Biochemist: The target is a tyrosine specific protein phosphatases domain-containing protein from Betaproteobacteria: MTSRLKAVIDELYRPAQRRKVFALSRAEAESLPRLPTTAVISITAPERPPANLDGFEHLLRLSFADVDHLGIELSARAREKVSKAFTVDQAEQVLSFVTGLPPGILSIVAHCEGGYSRSCAVAYVLNELYGYTVEFERLQNANPSVVKMLRKAAATHTKR
The starting nanobody, numbered sequentially, is: EVQLVESGGGLVQTGDSLRLSCAASGSDVDIPPMAWFRQAPGKQRELVARVYLGGNTEYADFAKVRFTISRDTAKQTVYLQMSSLRPEDTAVYYCAVRVWFTLYWGQGTQVTVSS

In silico complex, binder last:
Amino acid sequence: MTSRLKAVIDELYRPAQRRKVFALSRAEAESLPRLPTTAVISITAPERPPANLDGFEHLLRLSFADVDHLGIELSARAREKVSKAFTVDQAEQVLSFVTGLPPGILSIVAHCEGGYSRSCAVAYVLNELYGYTVEFERLQNANPSVVKMLRKAAATHTKR
Amino acid sequence: EVQLVESGGGLVQTGDSLRLSCAASGSDVDIPPMAWFRQAPGKQRELVARVYLGGNTEYADFAKVRFTISRDTAKQTVYLQMSSLRPEDTAVYYCAVRVWFTLYWGQGTQVTVSS
Repeated sequence: MTSRLKAVIDELYRPAQRRKVFALSRAEAESLPRLPTTAVISITAPERPPANLDGFEHLLRLSFADVDHLGIELSARAREKVSKAFTVDQAEQVLSFVTGLPPGILSIVAHCEGGYSRSCAVAYVLNELYGYTVEFERLQNANPSVVKMLRKAAATHTKR
Repeated sequence: EVQLVESGGGLVQTGDSLRLSCAASGSDVDIPPMAWFRQAPGKQRELVARVYLGGNTEYADFAKVRFTISRDTAKQTVYLQMSSLRPEDTAVYYCAVRVWFTLYWGQGTQVTVSS
């Protein structure tokens, strides 16, 4: 167990004034204690099986490719993934899941395969919207299109 | 390309109220949280208040009772309503926003509270 993962687990037990969001790899998320105060947003690549996350009471499962599909120029590999890219419906699911969480939820874990792109985009926007505590230094590789789509969905949500 | 322009500072007396404004312009300034900081002579810049698009706010302990931050997203403007001003509130007040990983500051507006 890495020292960072151990520190994250310790924080999952620790109450705080602000809810926390952690971006983790799939393997890290699967190794977490199944705390009733931890909610999980599980992001898997479309070709991969669901992550082993039985026991979490608050779990959202999403499947989409790690592609910057709103980028100006797409590589041939990125174009193949666009049909499996993050959707408006998925962005709305993230926001509805988060806003529907009970107040006793101390932490949200977002994971993707590597824990550095898709899950980081979720953590980044949840900090922007709600002030949840994040590890900013770890978010620099957040998927830009996921950020943009979550922001767009949030603008619609907050006008209600 | 992000610009922040503070206004509303001035010389006031102890007990007065003052409203600061910060107009933001540039790409992607409408979603990130916006904040007020202040810097008194000889001191480090310190957070006064921050407001998130979702409605949450943060206040420094000295500001919790006397100051109110609010945001008008249609005008891309954040306000700081300061009440019951004291001489120790004398400082340059700065607006700030983080767009991606870059922190942008305004030029600052001076608030001077006489006894």

Structural biologist: Every structure and binding outcome here is computed, not measured.

Biochemist: What comes of asparagine in place of the nanobody's Leu53 and serine in place of Val99?

Structural biologist: Leu53, in CDR2, rests against the target's Leu129, while Val99, in CDR3, grazes its Tyr124. The variant scores below the starting design. Asn53 keeps the Leu129 contact and adds a backbone hydrogen bond to the target's Glu128, and Ser99 still grazes Tyr124, so the contacts don't explain the drop.

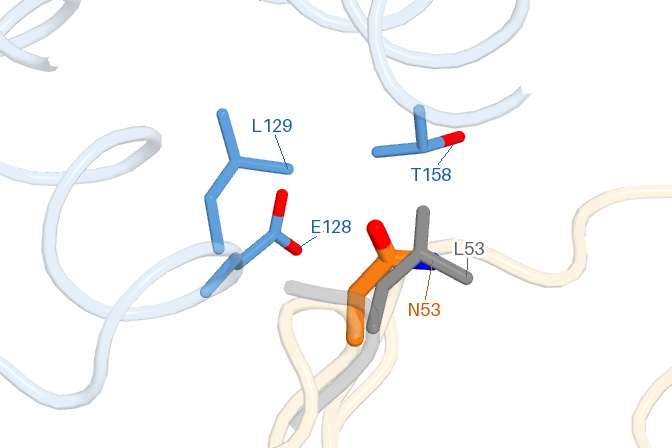
Asparagine in place of Leu53 near Glu128 and Leu129, with the old side chain gray, the new orange and target residues blue. Throughout, dashed lines are the polar contacts of just the one model drawn; some don't hold up in repeat predictions, and the text doesn't count them.

Biochemist: And leucine in place of Val29, arginine in place of Leu53 and valine in place of Asn56?

Structural biologist: Val29, in CDR1, has no lasting contact, Leu53 meets Leu129, and Asn56 hydrogen-bonds to the backbone of the target's Tyr130. Predicted affinity is higher, making this the running best. Arg53 forms a backbone hydrogen bond with Glu128 and lies along Glu128, Leu129 and the target's Arg151, despite the like charge. Val56 leans on Tyr130, and Leu29 stays uninvolved. Broader coverage of this helical surface may help, though no edit is isolated.

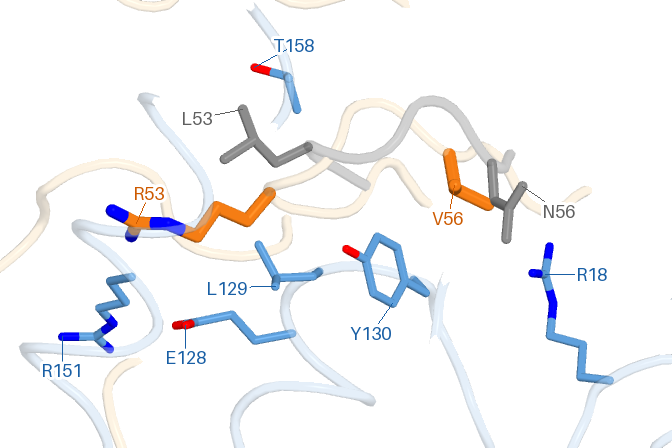
Arginine in place of Leu53 and valine in place of Asn56, with target Glu128, Leu129, Tyr130 and Arg151.

Biochemist: What about arginine in place of Thr57 and asparagine in place of Arg98?

Structural biologist: Thr57's backbone hydrogen-bonds to the target's Arg18, and Arg98, in CDR3, lies against its Phe136. The variant scores far below the running best. Arg57 holds no contact and Asn98 only brushes Phe136; either loss could matter.

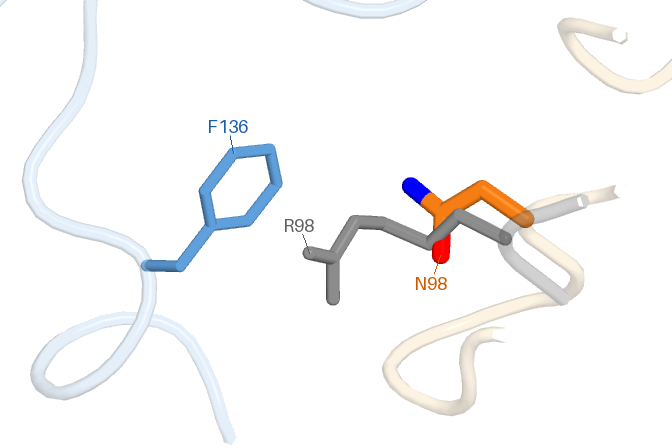
Asparagine in place of Arg98, with target Phe136.

Biochemist: Glutamate in place of Leu103?

Structural biologist: This CDR3 leucine has no stable contact with the target. The edit is predicted to boost binding and joins the running best. Glu103 makes no stable contact either, so the interface offers no explanation.

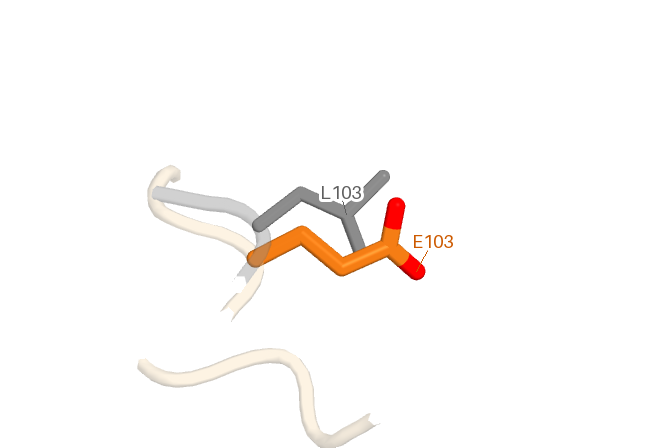
Glutamate in place of Leu103, with no target residue close enough to draw.

Biochemist: How about alanine in place of Gly54 and methionine in place of Phe101?

Structural biologist: Gly54 shares a backbone hydrogen bond with Leu129, and Phe101 touches the target's Tyr124, Phe136, Leu139 and Gln140. By the model, the variant is more likely to bind, so both edits carry forward. Ala54 keeps the bond and nestles against Leu129 and Tyr130. Met101 retains only Tyr124 and Leu139, while the nanobody's Trp100 gains the target's Ala142. The added methyl may fill a gap, or flexible methionine may let Trp100 settle.

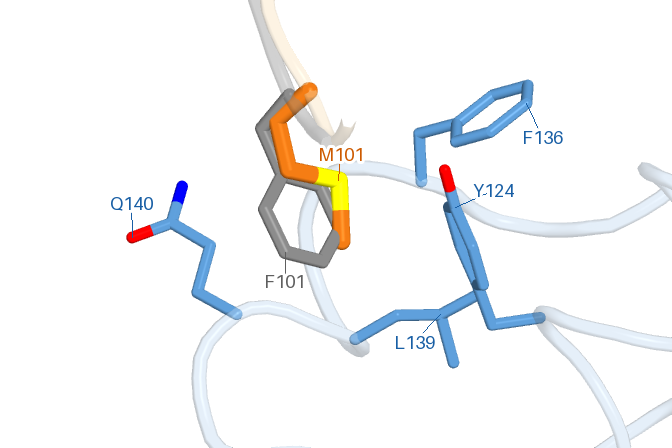
Methionine in place of Phe101, with target Tyr124, Phe136, Leu139 and Gln140.

Biochemist: Tyrosine in place of Arg53, with histidine in place of Arg98?

Structural biologist: Arg53 spans Glu128, Leu129 and Arg151; Arg98 touches Phe136 and now hydrogen-bonds to the target's Asn127. Predicted affinity is much lower. Tyr53 finds a hydrogen bond to the target's Thr158 but leaves Arg151, and His98 loses both partners, perhaps lacking arginine's reach.

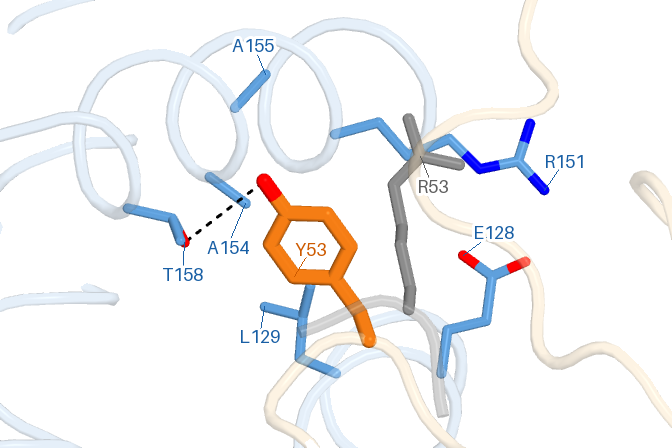
Tyrosine in place of Arg53, with target Glu128, Leu129, Arg151 and Thr158.

Biochemist: What does tryptophan in place of Tyr52 do alongside valine in place of Ala54?

Structural biologist: Tyr52, in CDR2, covers the target's Glu128, Tyr130 and Gly131, and Ala54 sits against Leu129 and Tyr130. The pair is predicted to diminish binding. Trp52 adds Asn127, but Val54 loses the backbone bond to Leu129 and Val56 leaves Tyr130. The extra bulk may displace the loop.

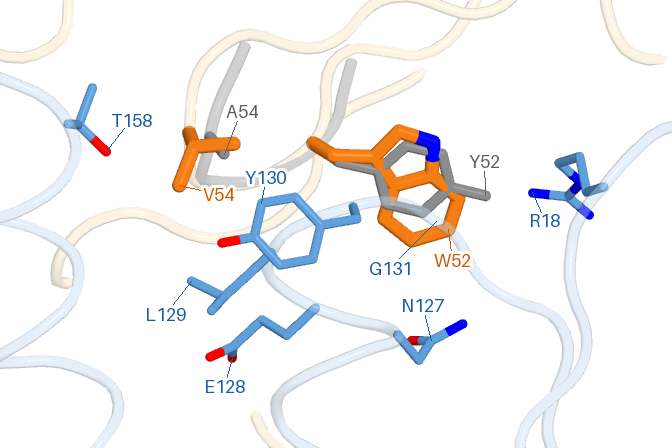
Tryptophan in place of Tyr52 and valine in place of Ala54, with target Asn127 through Gly131.

Biochemist: And lysine in place of Arg98 with phenylalanine in place of Trp100?

Structural biologist: Arg98 holds Asn127 and Phe136. Trp100 hydrogen-bonds through its backbone to Tyr124 and contacts the target's Tyr124, Ala142 and Val147. Conservative as they look, these edits score far below the running best. Lys98 loses the Asn127 bond and Phe100 loses Val147, suggesting that positive charge and an aromatic ring are not enough.

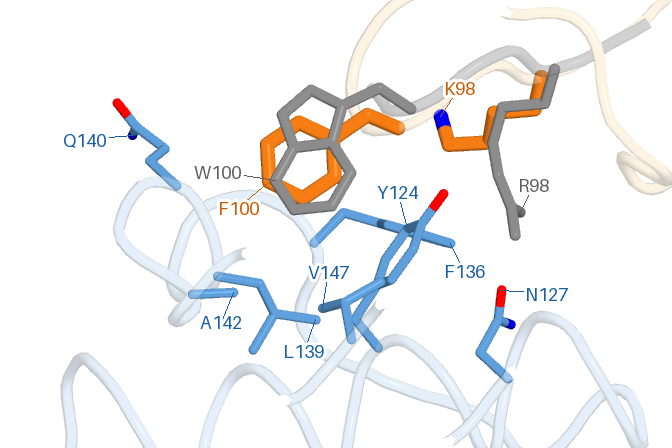
Lysine in place of Arg98 and phenylalanine in place of Trp100, with target Tyr124, Asn127, Phe136 and Val147.

Biochemist: Phenylalanine in place of Ala54?

Structural biologist: Ala54 has its backbone bond to Leu129 and its methyl beside Leu129 and Tyr130. The model makes this variant less likely to bind. Phe54 keeps those contacts and reaches the target's Ala154 and His157, but Arg53 loses its side-on contact with Glu128 and Arg151. The ring seems to gain surface at its neighbor's expense.

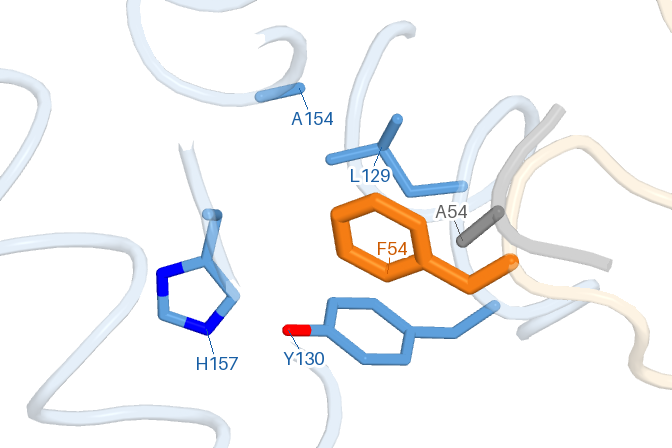
Phenylalanine in place of Ala54, with target Leu129, Tyr130, Ala154 and His157.

Biochemist: What of phenylalanine in place of Tyr52, leucine in place of Arg53 and asparagine in place of Ala54?

Structural biologist: The original residues together cover Glu128 through Gly131, plus Arg151. Predicted affinity falls much lower. Asn54 adds a hydrogen bond to Leu129's backbone, but Phe52 keeps only Gly131, Leu53 misses Arg151, and Arg98 lets go of Asn127. The losses probably outweigh the new bond.

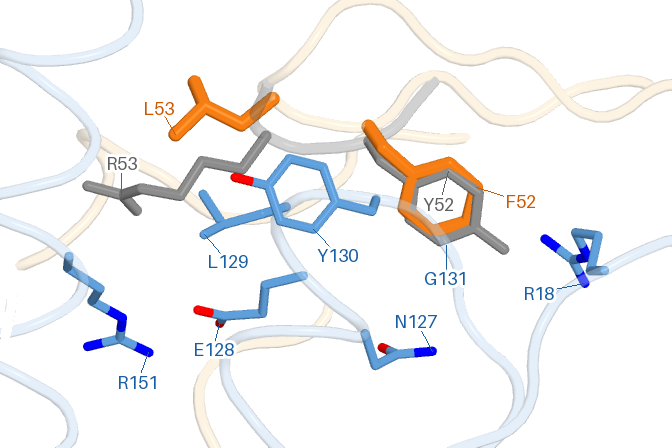
Phenylalanine in place of Tyr52 and leucine in place of Arg53, with target Glu128 through Gly131 and Arg151.

Biochemist: Arginine in place of Tyr52, tyrosine in place of Arg98 and aspartate in place of Trp100?

Structural biologist: Tyr52 meets Glu128, Tyr130 and Gly131; Arg98 meets Asn127 and Phe136; Trp100 meets Tyr124, Ala142 and Val147. The variant scores far below the running best. No reliable placement emerges, plausibly because both loops trade a large ring for a charge.

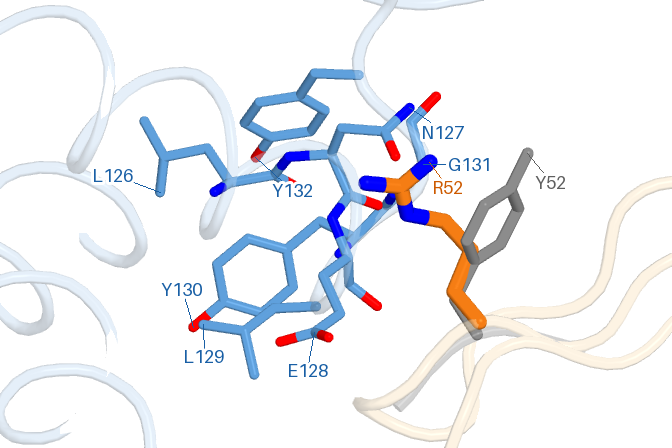
Arginine in place of Tyr52, laid onto the earlier design's pose, near target Glu128, Tyr130 and Gly131.

Biochemist: And threonine in place of Tyr52 alone?

Structural biologist: Tyr52 lies across Glu128, Tyr130 and Gly131. This single edit is predicted to diminish binding sharply. The nanobody's position becomes uncertain, which suggests a small hydroxyl-bearing side chain cannot replace the ring's broad surface.

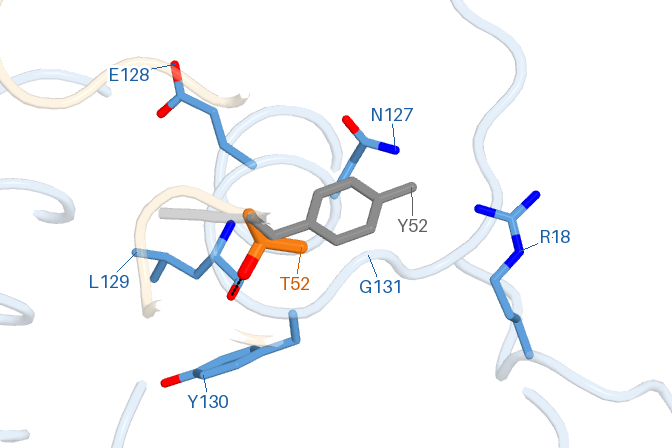
Threonine in place of Tyr52, with target Glu128, Tyr130 and Gly131.

Biochemist: Histidine in place of Tyr52, plus aspartate in place of Glu58?

Structural biologist: Tyr52 covers that same patch, and Glu58, in CDR2, rests against Arg18 in a target loop. By the model, binding is much less likely. Asp58 forms a salt bridge with Arg18, but His52 loses Glu128, so the smaller ring may be the cost.

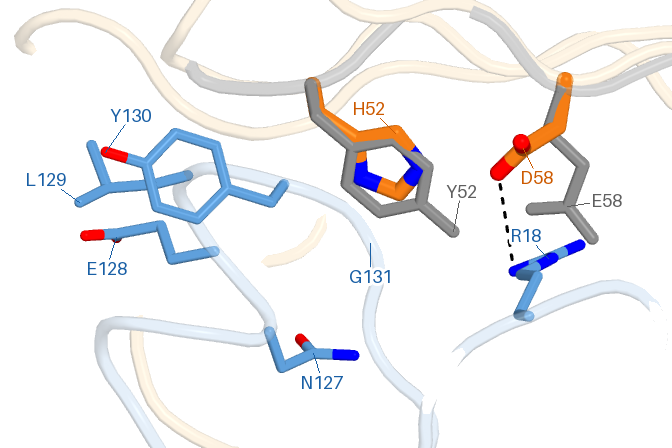
Histidine in place of Tyr52 and aspartate in place of Glu58, with target Arg18, Glu128 and Tyr130.

Biochemist: What about tyrosine in place of Pro33, lysine in place of Arg53 and phenylalanine in place of Arg98?

Structural biologist: Pro33, in CDR1, touches Glu128, as does Arg53, while Arg98 bonds to neighboring Asn127. Predicted affinity is far lower. The model cannot dock this variant convincingly, so the cause stays open.

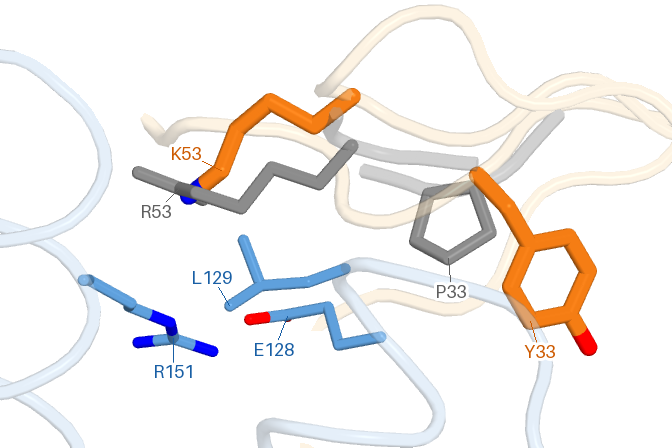
Tyrosine in place of Pro33 and lysine in place of Arg53, laid onto the earlier pose, near target Glu128, Leu129 and Arg151.

Biochemist: Aspartate in place of Glu58, tyrosine in place of Arg98 and tyrosine in place of Met101?

Structural biologist: Glu58 contacts Arg18, Arg98 contacts Asn127 and Phe136, and Met101 contacts Tyr124 and Leu139. Together the edits score well below the running best. Asp58 forms its salt bridge and Tyr101 hydrogen-bonds to Leu139's backbone, yet Tyr98 disengages and Trp100 loses Ala142. The new bonds apparently cannot compensate.

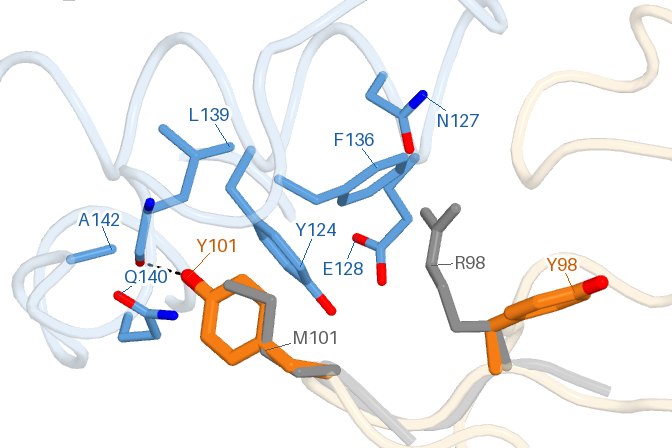
Tyrosine in place of both Arg98 and Met101, with target Tyr124, Asn127, Phe136 and Leu139.

Biochemist: Phenylalanine in place of Tyr52 with proline in place of Arg53?

Structural biologist: Both original residues touch Glu128, and Arg53 also bonds to its backbone. The pair is predicted to diminish binding greatly, leaving no trustworthy arrangement. Proline lacks an amide hydrogen and may disrupt that backbone pairing, though the missing tyrosine hydroxyl could matter too.

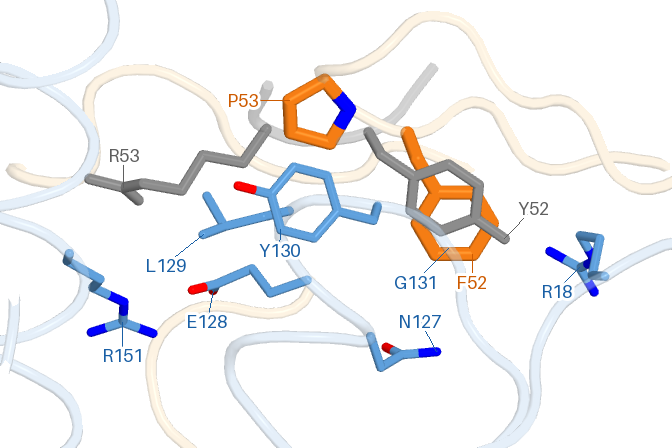
Phenylalanine in place of Tyr52 and proline in place of Arg53, with target Glu128, Leu129 and Tyr130.

Biochemist: And tyrosine in place of Ala54 with tryptophan in place of Arg98?

Structural biologist: Ala54 fits against Leu129 and Tyr130, and Arg98 bridges Asn127 and Phe136. The variant is far less likely to bind, by the model. Its placement is unresolved; either large ring might crowd the interface.

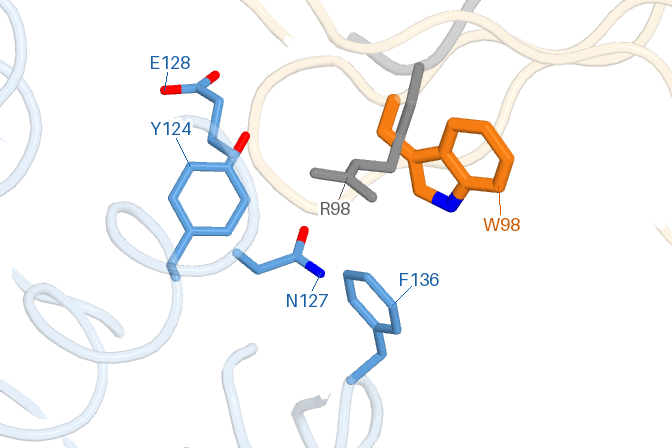
Tryptophan in place of Arg98, with target Tyr124, Asn127, Glu128 and Phe136.

Biochemist: Which design is best overall?

Structural biologist: The one carrying Leu29, Arg53, Ala54, Val56, Met101 and Glu103, which scores far above the start with a confidently predicted interface: EVQLVESGGGLVQTGDSLRLSCAASGSDLDIPPMAWFRQAPGKQRELVARVYRAGVTEYADFAKVRFTISRDTAKQTVYLQMSSLRPEDTAVYYCAVRVWMTEYWGQGTQVTVSS

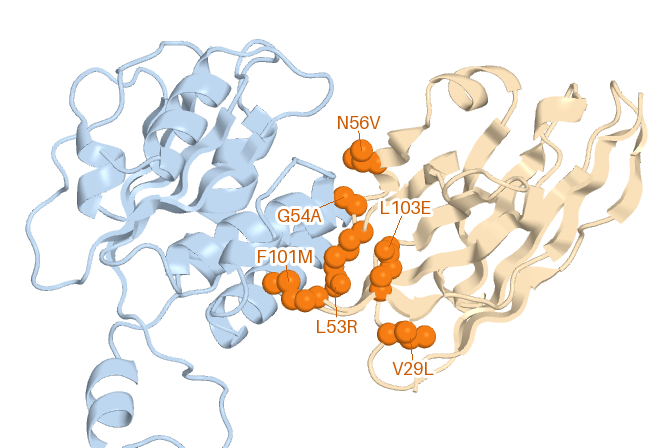
The final complex, target pale blue and nanobody pale orange, with side chains that differ from the start as orange spheres.

Biochemist: So what does this target want?

Structural biologist: The predictions favor a nanobody that grips the target's helix from Tyr124 to Tyr130 with both CDR2 and CDR3. In CDR2, they favor tyrosine at 52, long arginine at 53 and small alanine at 54, with the backbone of the last two bonded to Glu128 and Leu129. Pro33, Val56 and Glu58 support the edges. In CDR3, they favor arginine at 98 reaching Asn127 and Phe136, tryptophan at 100 spanning Tyr124, Ala142 and Val147, and flexible, nonpolar methionine at 101 beside Leu139. Glutamate at 103 scores above leucine without steady contact.

They argue against replacing Tyr52, adding bulk at 54, or giving up Arg98 to gain a hydrogen bond or salt bridge elsewhere. Only the edits at 52, 54 and 103 include single-edit comparisons, so the other preferences are inferred from combinations.